# A minibinder against the nucleoside-triphosphatase THEP1

Target, THEP1 from Robertmurraya (possibly a single domain): MPNILLTGNKQVGKSTIINKIIEDYPGGVCGFKTVMKQTPRRQFFISEFQKSAAIIANSVERTRSYPLPPISSTFDNEGATILKRCFIQSPELIIMDELGLFENRAFYFQKLVHKGLNSDIPILGVLKDKPSRFLNSIRDREDVEIIRVSEENRNQLVKIVMSKLLND

Starting binder, 69 residues: SVTVEIKRDGDIIYFKIKDDDGVYFAAIDTKEQRVTVLPLNENGEKVELDEDQEDDTLEYAVMFYEELQ

In silico complex, binder last:
Amino acid sequence: MPNILLTGNKQVGKSTIINKIIEDYPGGVCGFKTVMKQTPRRQFFISEFQKSAAIIANSVERTRSYPLPPISSTFDNEGATILKRCFIQSPELIIMDELGLFENRAFYFQKLVHKGLNSDIPILGVLKDKPSRFLNSIRDREDVEIIRVSEENRNQLVKIVMSKLLND
Amino acid sequence: SVTVEIKRDGDIIYFKIKDDDGVYFAAIDTKEQRVTVLPLNENGEKVELDEDQEDDTLEYAVMFYEELQ
């Protein structure tokens, strides 16, 4: 089954492409997204699609300073729970937006990500454009297609990605 | 490719991180359990960081800090 991961700069519209695909997808969709909120301070969450969120990081608004939560524990507990729940639902599409650097030592979560990539369920996600052992392990998979999003191609990609997800 | 230089000064751990796109500076106060993104260039001069640079620095710093543990 297709495993498609979008990569590229944050401002090129990767999440917009994903949201447009979700809106028109013919079937059940589940998964997770990492959400950043700036009000009243910068906060990063891992959020189950359309459900509750767990905090990854918070800033102190004035200082670019963040408390150190146990980030790996959040992925290995809340993130893993999201993925396990998703696998039980047997959806028509799994969303992984975004696979990044915070989870580099969240080994149980990483195992579940690879379990999803091995499954028969199509995956659409975002892969952060930075190196880590975890991210490179995904890049090294022969069953993963990585598509770099640019301003030149972003308007065409919704149709292209939808076609790939449905024709496999 | 990515490299990291780590220096300790009492309770503070300083990170200088370099990848193909640039250089990133952070400090972790282990007593207060806080990570701070430092707006510096390679020459130690204050620079403006955009949100992507701040996010990348934070994520790198947390990643490398967890690897020390």

The target site combined basic residues (K10, R41, R42, K128, K130) with a nonpolar patch (F44, I71, L101, F102) bordered by S72, N104 and R105. The binder laid its helix across this surface and paired its fourth strand with the target backbone at R64, Y66 and L68.

All structures and outcomes were computed, and none was tested experimentally. Each variant was made from, and compared with, the best design so far, called the parent.

## D55→N

D55, in the binder's helix, formed a salt bridge with target K10. Where D55→N was made, predicted affinity slipped. The amide hydrogen-bonded to target R42 instead, probably a poor exchange for a charged pair.

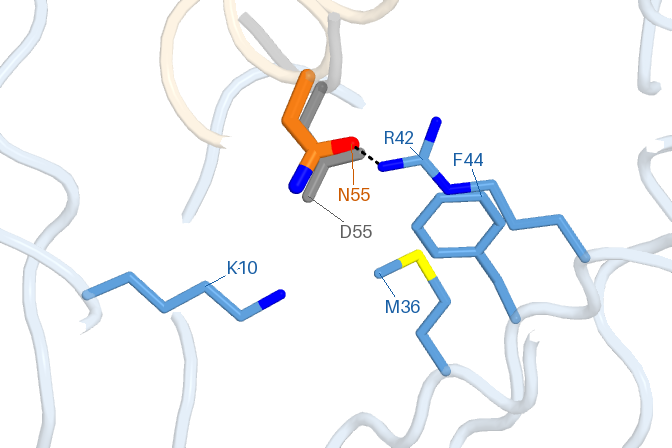
D55→N near target K10 and R42, with the old side chain gray, the new one orange and target residues blue. In every panel, a dashed line is a polar contact in that particular model; the text goes by what most predictions agree on, which may be fewer bonds.

## Y24→L, E54→F and E66→Q

Y24, on the third strand, hydrogen-bonded to target K130. In the helix, E54 touched target R64 and Y66, and E66 hydrogen-bonded to target S72 and R105. Once these mutations were introduced, the modelled interaction weakened. L24 made no lasting contact, F54 rested on target R62, and Q66 kept a bond to S72 but only leaned on R105. Lost hydrogen bonds offered a plausible, shared explanation.

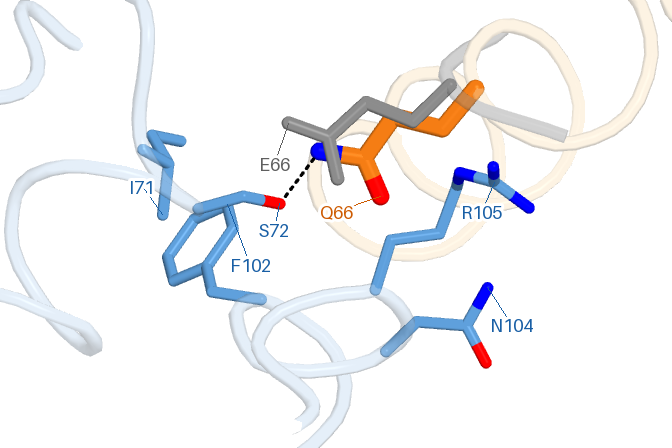
E66→Q beside target I71, S72 and R105.

## V2→K, E51→D and E59→G

The loop residue V2 rested on target P131, and the helical E51 grazed target Q38. E59, mid-helix, contacted target L101 and F102 and paired with K128. What these mutations produced was weaker predicted binding. K2 stayed on P131 and D51 gained salt bridges to target K10 and R42, but G59 scarcely reached L101. Glycine, which removes packing and tends to destabilize helices, may have outweighed the gains.

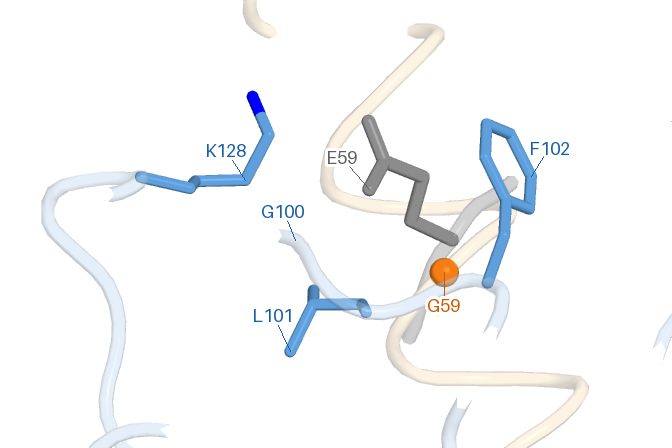
E59→G beside target L101, F102 and K128.

## M63→Q

The helical M63 lay against target L101 and N104. The M63→Q change hurt predicted binding severely, and no reliable bound structure emerged. Glutamine is similar in length but polar, suggesting that the leucine needed a nonpolar partner.

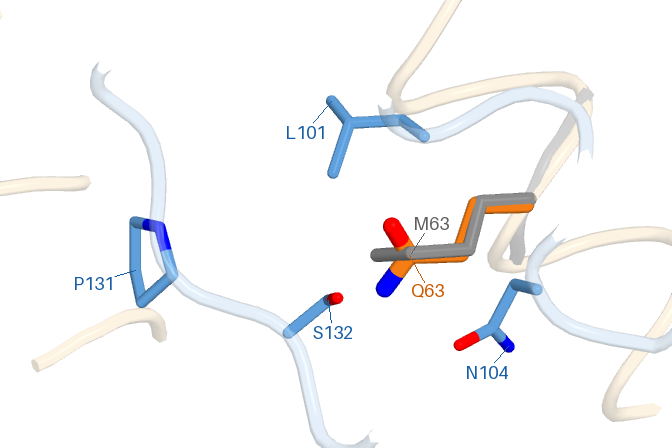
M63→Q near target L101 and N104.

## V35→E

V35, on the fourth strand, paired backbones with target Y66 and packed against Y66 and L68. Where V35→E was made, predicted affinity climbed, and this variant became the parent. The binder shifted: E35 only brushed target Y66 and P69, while binder I28 and Y65 left target L68. These contacts did not explain the gain, though an added acid may have suited the basic surroundings.

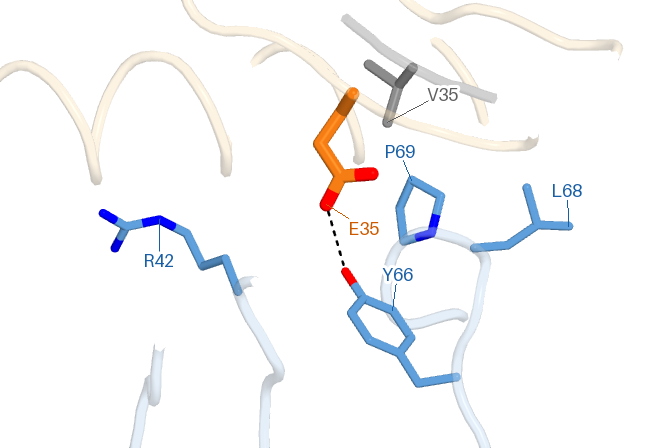
V35→E among target R42, Y66, L68 and P69.

## E59→Q and V62→I

E59 hydrogen-bonded to the backbone of target L101, packed against L101 and F102, and paired with K128. One helical turn along, V62 now touched target P69, P70 and F102. Once both mutations were introduced, the modelled interaction strengthened, and both were carried forward.

Q59 gave up the salt bridge but kept the other contacts and hydrogen-bonded to target E98, as an amide donor can. The larger I62 reached target F44, I71 and F102, plausibly filling that patch better. Binder E35 also took over a salt bridge to target R42 from D55. Neither mutation was tested alone.

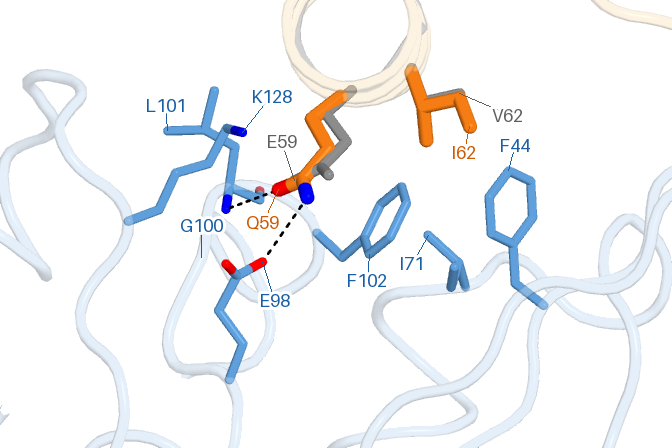
E59→Q and V62→I against target F44, I71, E98, L101 and F102.

## M63→K

M63 still covered target L101 and N104. What M63→K produced was much weaker predicted binding. Lysine touched N104 but left L101. As with glutamine, a polar tip seemed ill suited to this position.

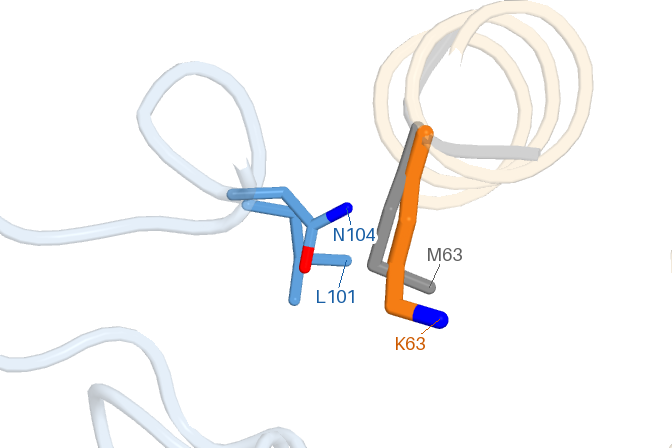
M63→K beside target L101 and N104.

## D55→S, L58→F and E66→Q

Along the helix, D55 paired with target K10 and K128, L58 rested on target R42, and E66 hydrogen-bonded to target I71 and S72. The combined change hurt predicted binding. S55 lost the salt bridges, and Q66 held S72 but released I71. F58 spread onto target M36 and F102, yet that extra packing apparently could not offset the polar losses.

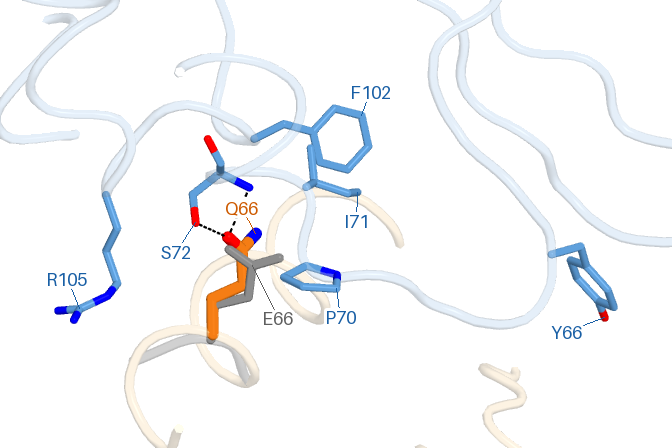
E66→Q beside target P70, I71 and S72.

## E35→S, L58→F and Y65→E

E35 held target R42 through a salt bridge and a backbone hydrogen bond. L58 touched the same arginine, while the helical Y65 had no stable partner. Where these mutations were made, predicted affinity slipped. F58 stayed on R42 and E65 found no partner. S35 hardly reached R42, and binder E32 and Q33 lost their backbone bonds to target R41, suggesting a loosened strand edge.

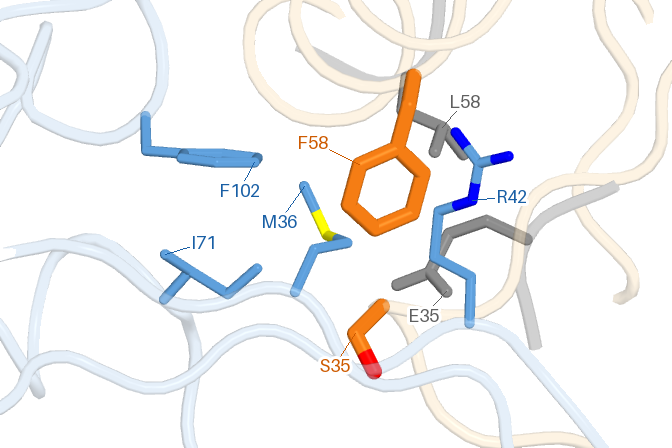
E35→S and L58→F near target M36 and R42, with the old binder laid onto the new pose.

## E35→K and Y60→H

E35 paired with target R42, and the helical Y60 packed against target L101 and K130. Once these mutations were introduced, the modelled interaction weakened sharply, leaving no dependable pose. Lysine would set like charges together and histidine would offer less nonpolar surface, so either could have been responsible.

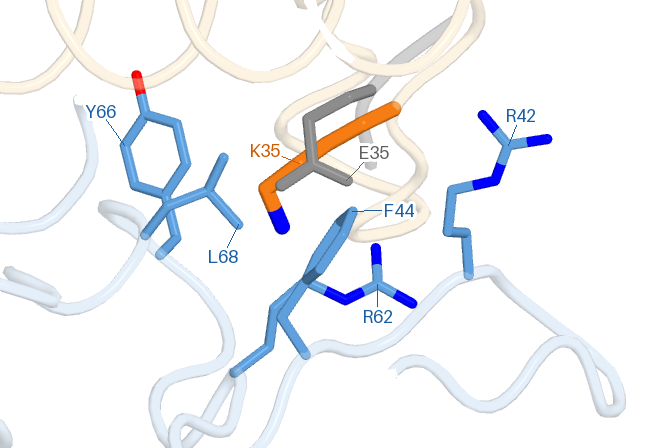
E35→K near target R42, F44 and L68.

## D52→K

D52, early in the helix, touched target N9 and K10 and hydrogen-bonded to the K10 backbone. What D52→K produced was far weaker predicted binding. The lysine still touched N9, but lost K10 and lay close to target K130. Repulsion probably unsettled the wider interface, since binder V2, Q33 and Q59 also lost contacts.

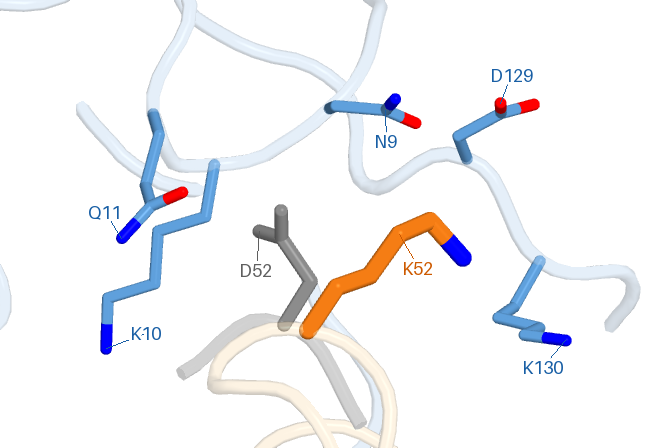
D52→K near target N9, K10 and K130.

## S1→Q, V37→I and M63→F

Neither the terminal S1 nor V37, on the fourth strand, had a steady target partner, while M63 lay on target L101 and N104. The combined change helped predicted binding, and all three mutations entered the parent. Q1 remained free, I37 grazed target R42, and F63 kept methionine's partners. A broad, rigid ring may have covered the leucine better, although its contribution was not isolated.

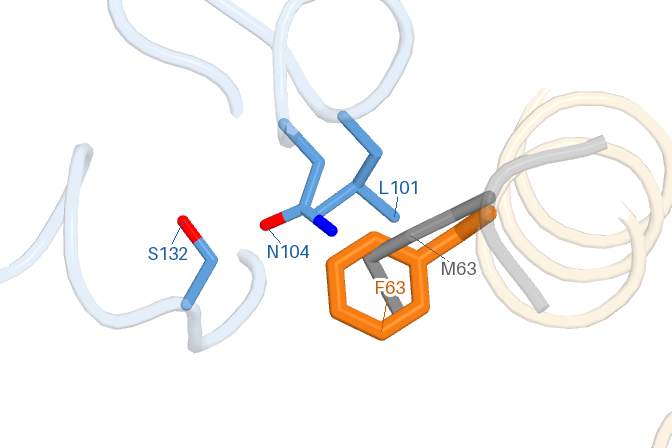
M63→F against target L101 and N104.

## D56→Y and E67→D

In the helix, D56 formed salt bridges with target K128 and K130, and E67 hydrogen-bonded to target N104. Where these mutations were made, predicted affinity fell steeply. D67 kept N104 and gained a salt bridge to target R105, whereas Y56 merely packed against the lysines. Losing the charge between them was the likelier cause.

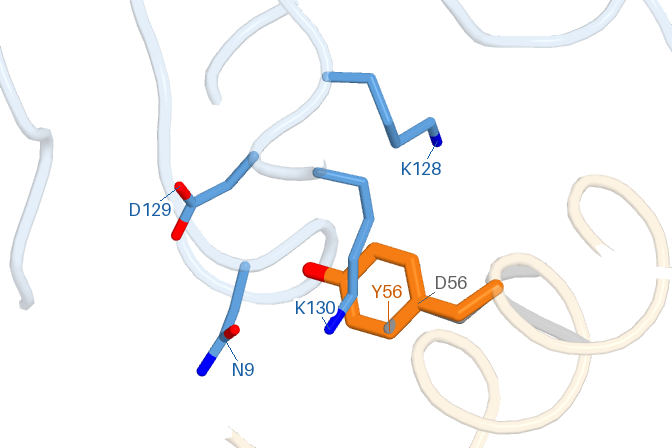
D56→Y beside target K128 and K130.

## Y24→Q and Y60→W

Y24 hydrogen-bonded to target K130, and Y60 lay between that lysine and target L101. Once both were replaced, the modelled interaction weakened greatly. The binder adopted a different pose, with Q24 unengaged and W60 on target K130 and P131, away from L101. The lost bond, the bulkier ring or both may have dislodged it.

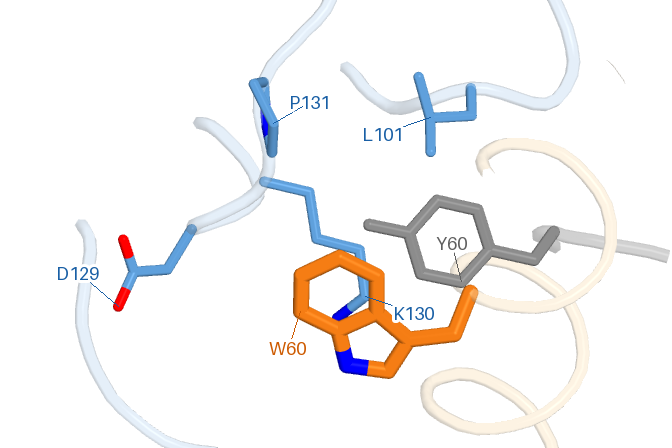
Y60→W among target L101, K130 and P131.

## E32→D, D55→E and E67→Y

The loop residue E32 made a backbone hydrogen bond to target R41. D55 paired with target K10 and K128, close to the acidic E98, and E67 bonded to target N104. What these mutations produced was much weaker predicted binding. D32 kept its bond, but E55 lost K128 and Y67 gave up N104, only skimming target R105. Reach may therefore have mattered at 55 as well as charge, though the loss at 67 clouded that inference.

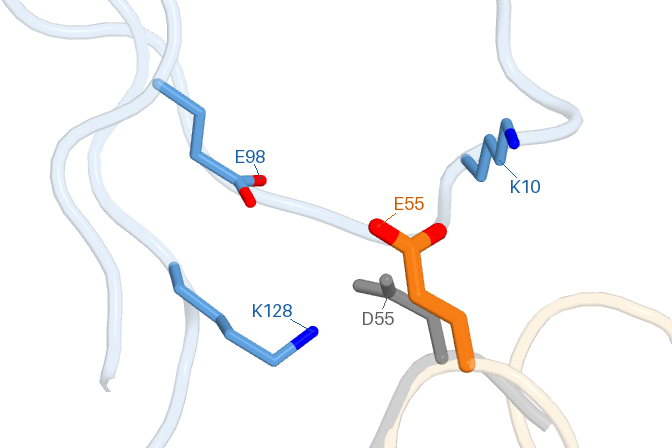
D55→E among target K10, E98 and K128.

## D56→E, Q59→L and E67→D

D56 bridged target K128 and K130, Q59 hydrogen-bonded to target E98 and L101, and E67 bonded to target N104. The combined change hurt predicted binding badly, and no trustworthy pose was found. Leucine could not make the amide's hydrogen bonds, and both acids changed length, so the cause remained unresolved.

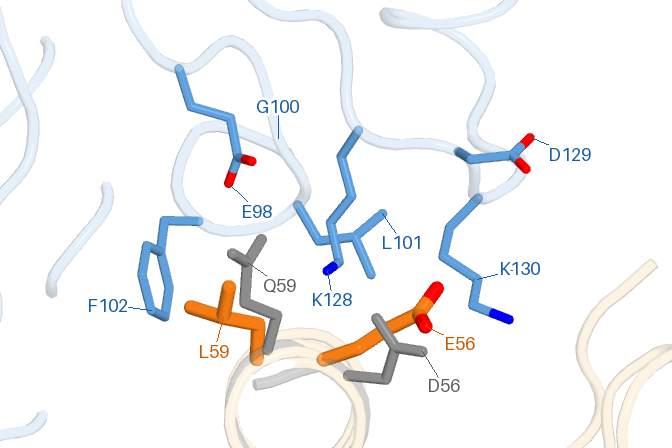
Q59→L and D56→E near target E98, L101, K128 and K130, with the variant laid onto the earlier design's pose.

## D56→Q

D56 sat against target K128 and K130, pairing with both. Where D56→Q was made, predicted affinity dropped sharply, and the binder could not be placed with confidence. This lone mutation suggested a need for aspartate's charge, its short reach, or both.

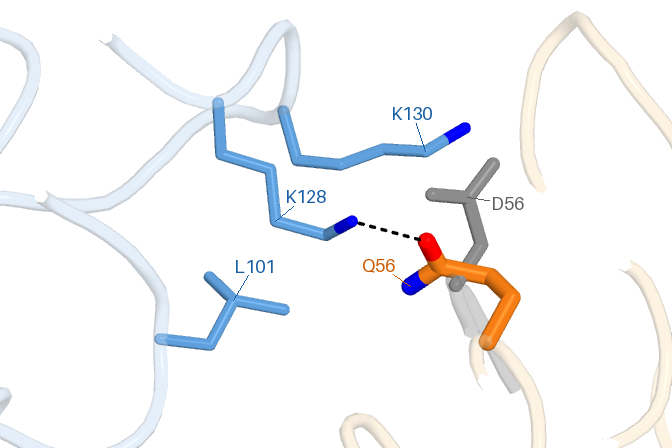
D56→Q near target K128 and K130.

## Y24→H, D55→W and L58→R

Y24 bonded to target K130, D55 paired with target K10 and K128, and L58 rested on target R42. Once these mutations were introduced, the modelled interaction weakened drastically, with no convincing pose. Tryptophan replaced an acid with bulk, and arginine probably brought positive charge toward R42, but the effects could not be separated.

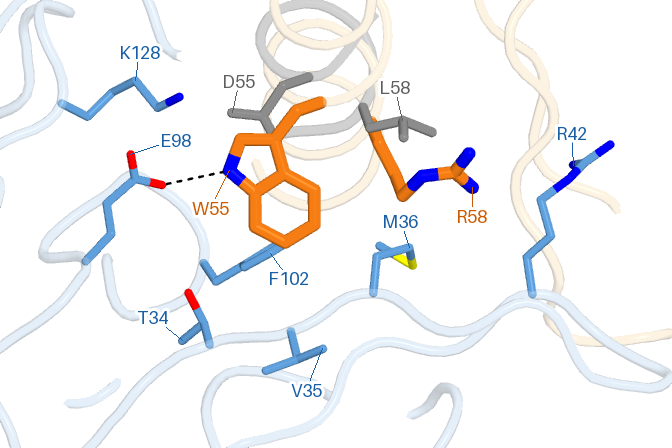
D55→W and L58→R near target R42, E98 and K128.

## The final design

The best design carried S1→Q, V35→E, V37→I, E59→Q, V62→I and M63→F. Its interface was modelled with confidence, and its predicted binding far exceeded that of the starting binder.

Final sequence: QVTVEIKRDGDIIYFKIKDDDGVYFAAIDTKEQRETILPLNENGEKVELDEDQEDDTLQYAIFFYEELQ

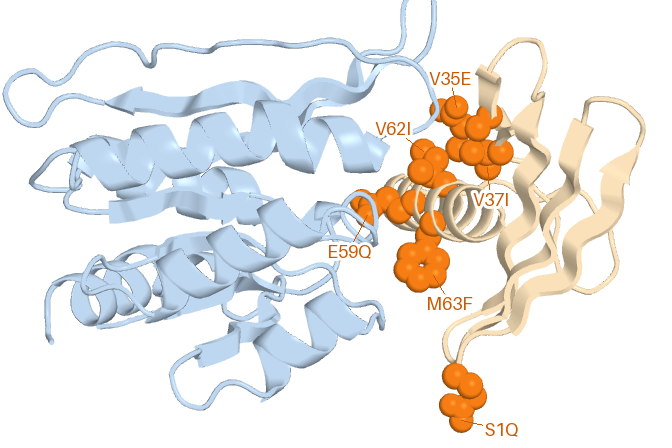
The final complex, with the target pale blue, the binder pale orange and side chains that differ from the start as orange spheres.

## What the target wants from a binder

The predictions favored acids facing the target's basic residues: binder D52 and D55 near K10, D55 and D56 at K128, and E35 at R42. Target K130 was held by binder D19, D21, Y24 and D56. Single mutations gave the clearest support at 35, 52, 55 and 56.

Over the target's nonpolar patch, they favored large hydrophobic side chains, with I62 on F44, I71 and F102, and Y60 and F63 on L101. Polar partners flanked these: binder Q59 for target E98 and the L101 backbone, E66 for I71 and S72, and E67 for N104. These preferences came mostly from combined mutations and were less certain, apart from the need for nonpolar character at 63.

The predictions argued against positive charge at 52 and, more tentatively, at 35 and 58. They also disfavored polar side chains at 63, loss of the side chain at 59, and replacement of the aspartates at 55 and 56, where every variant tried, including those with the longer glutamate, was predicted to bind less well.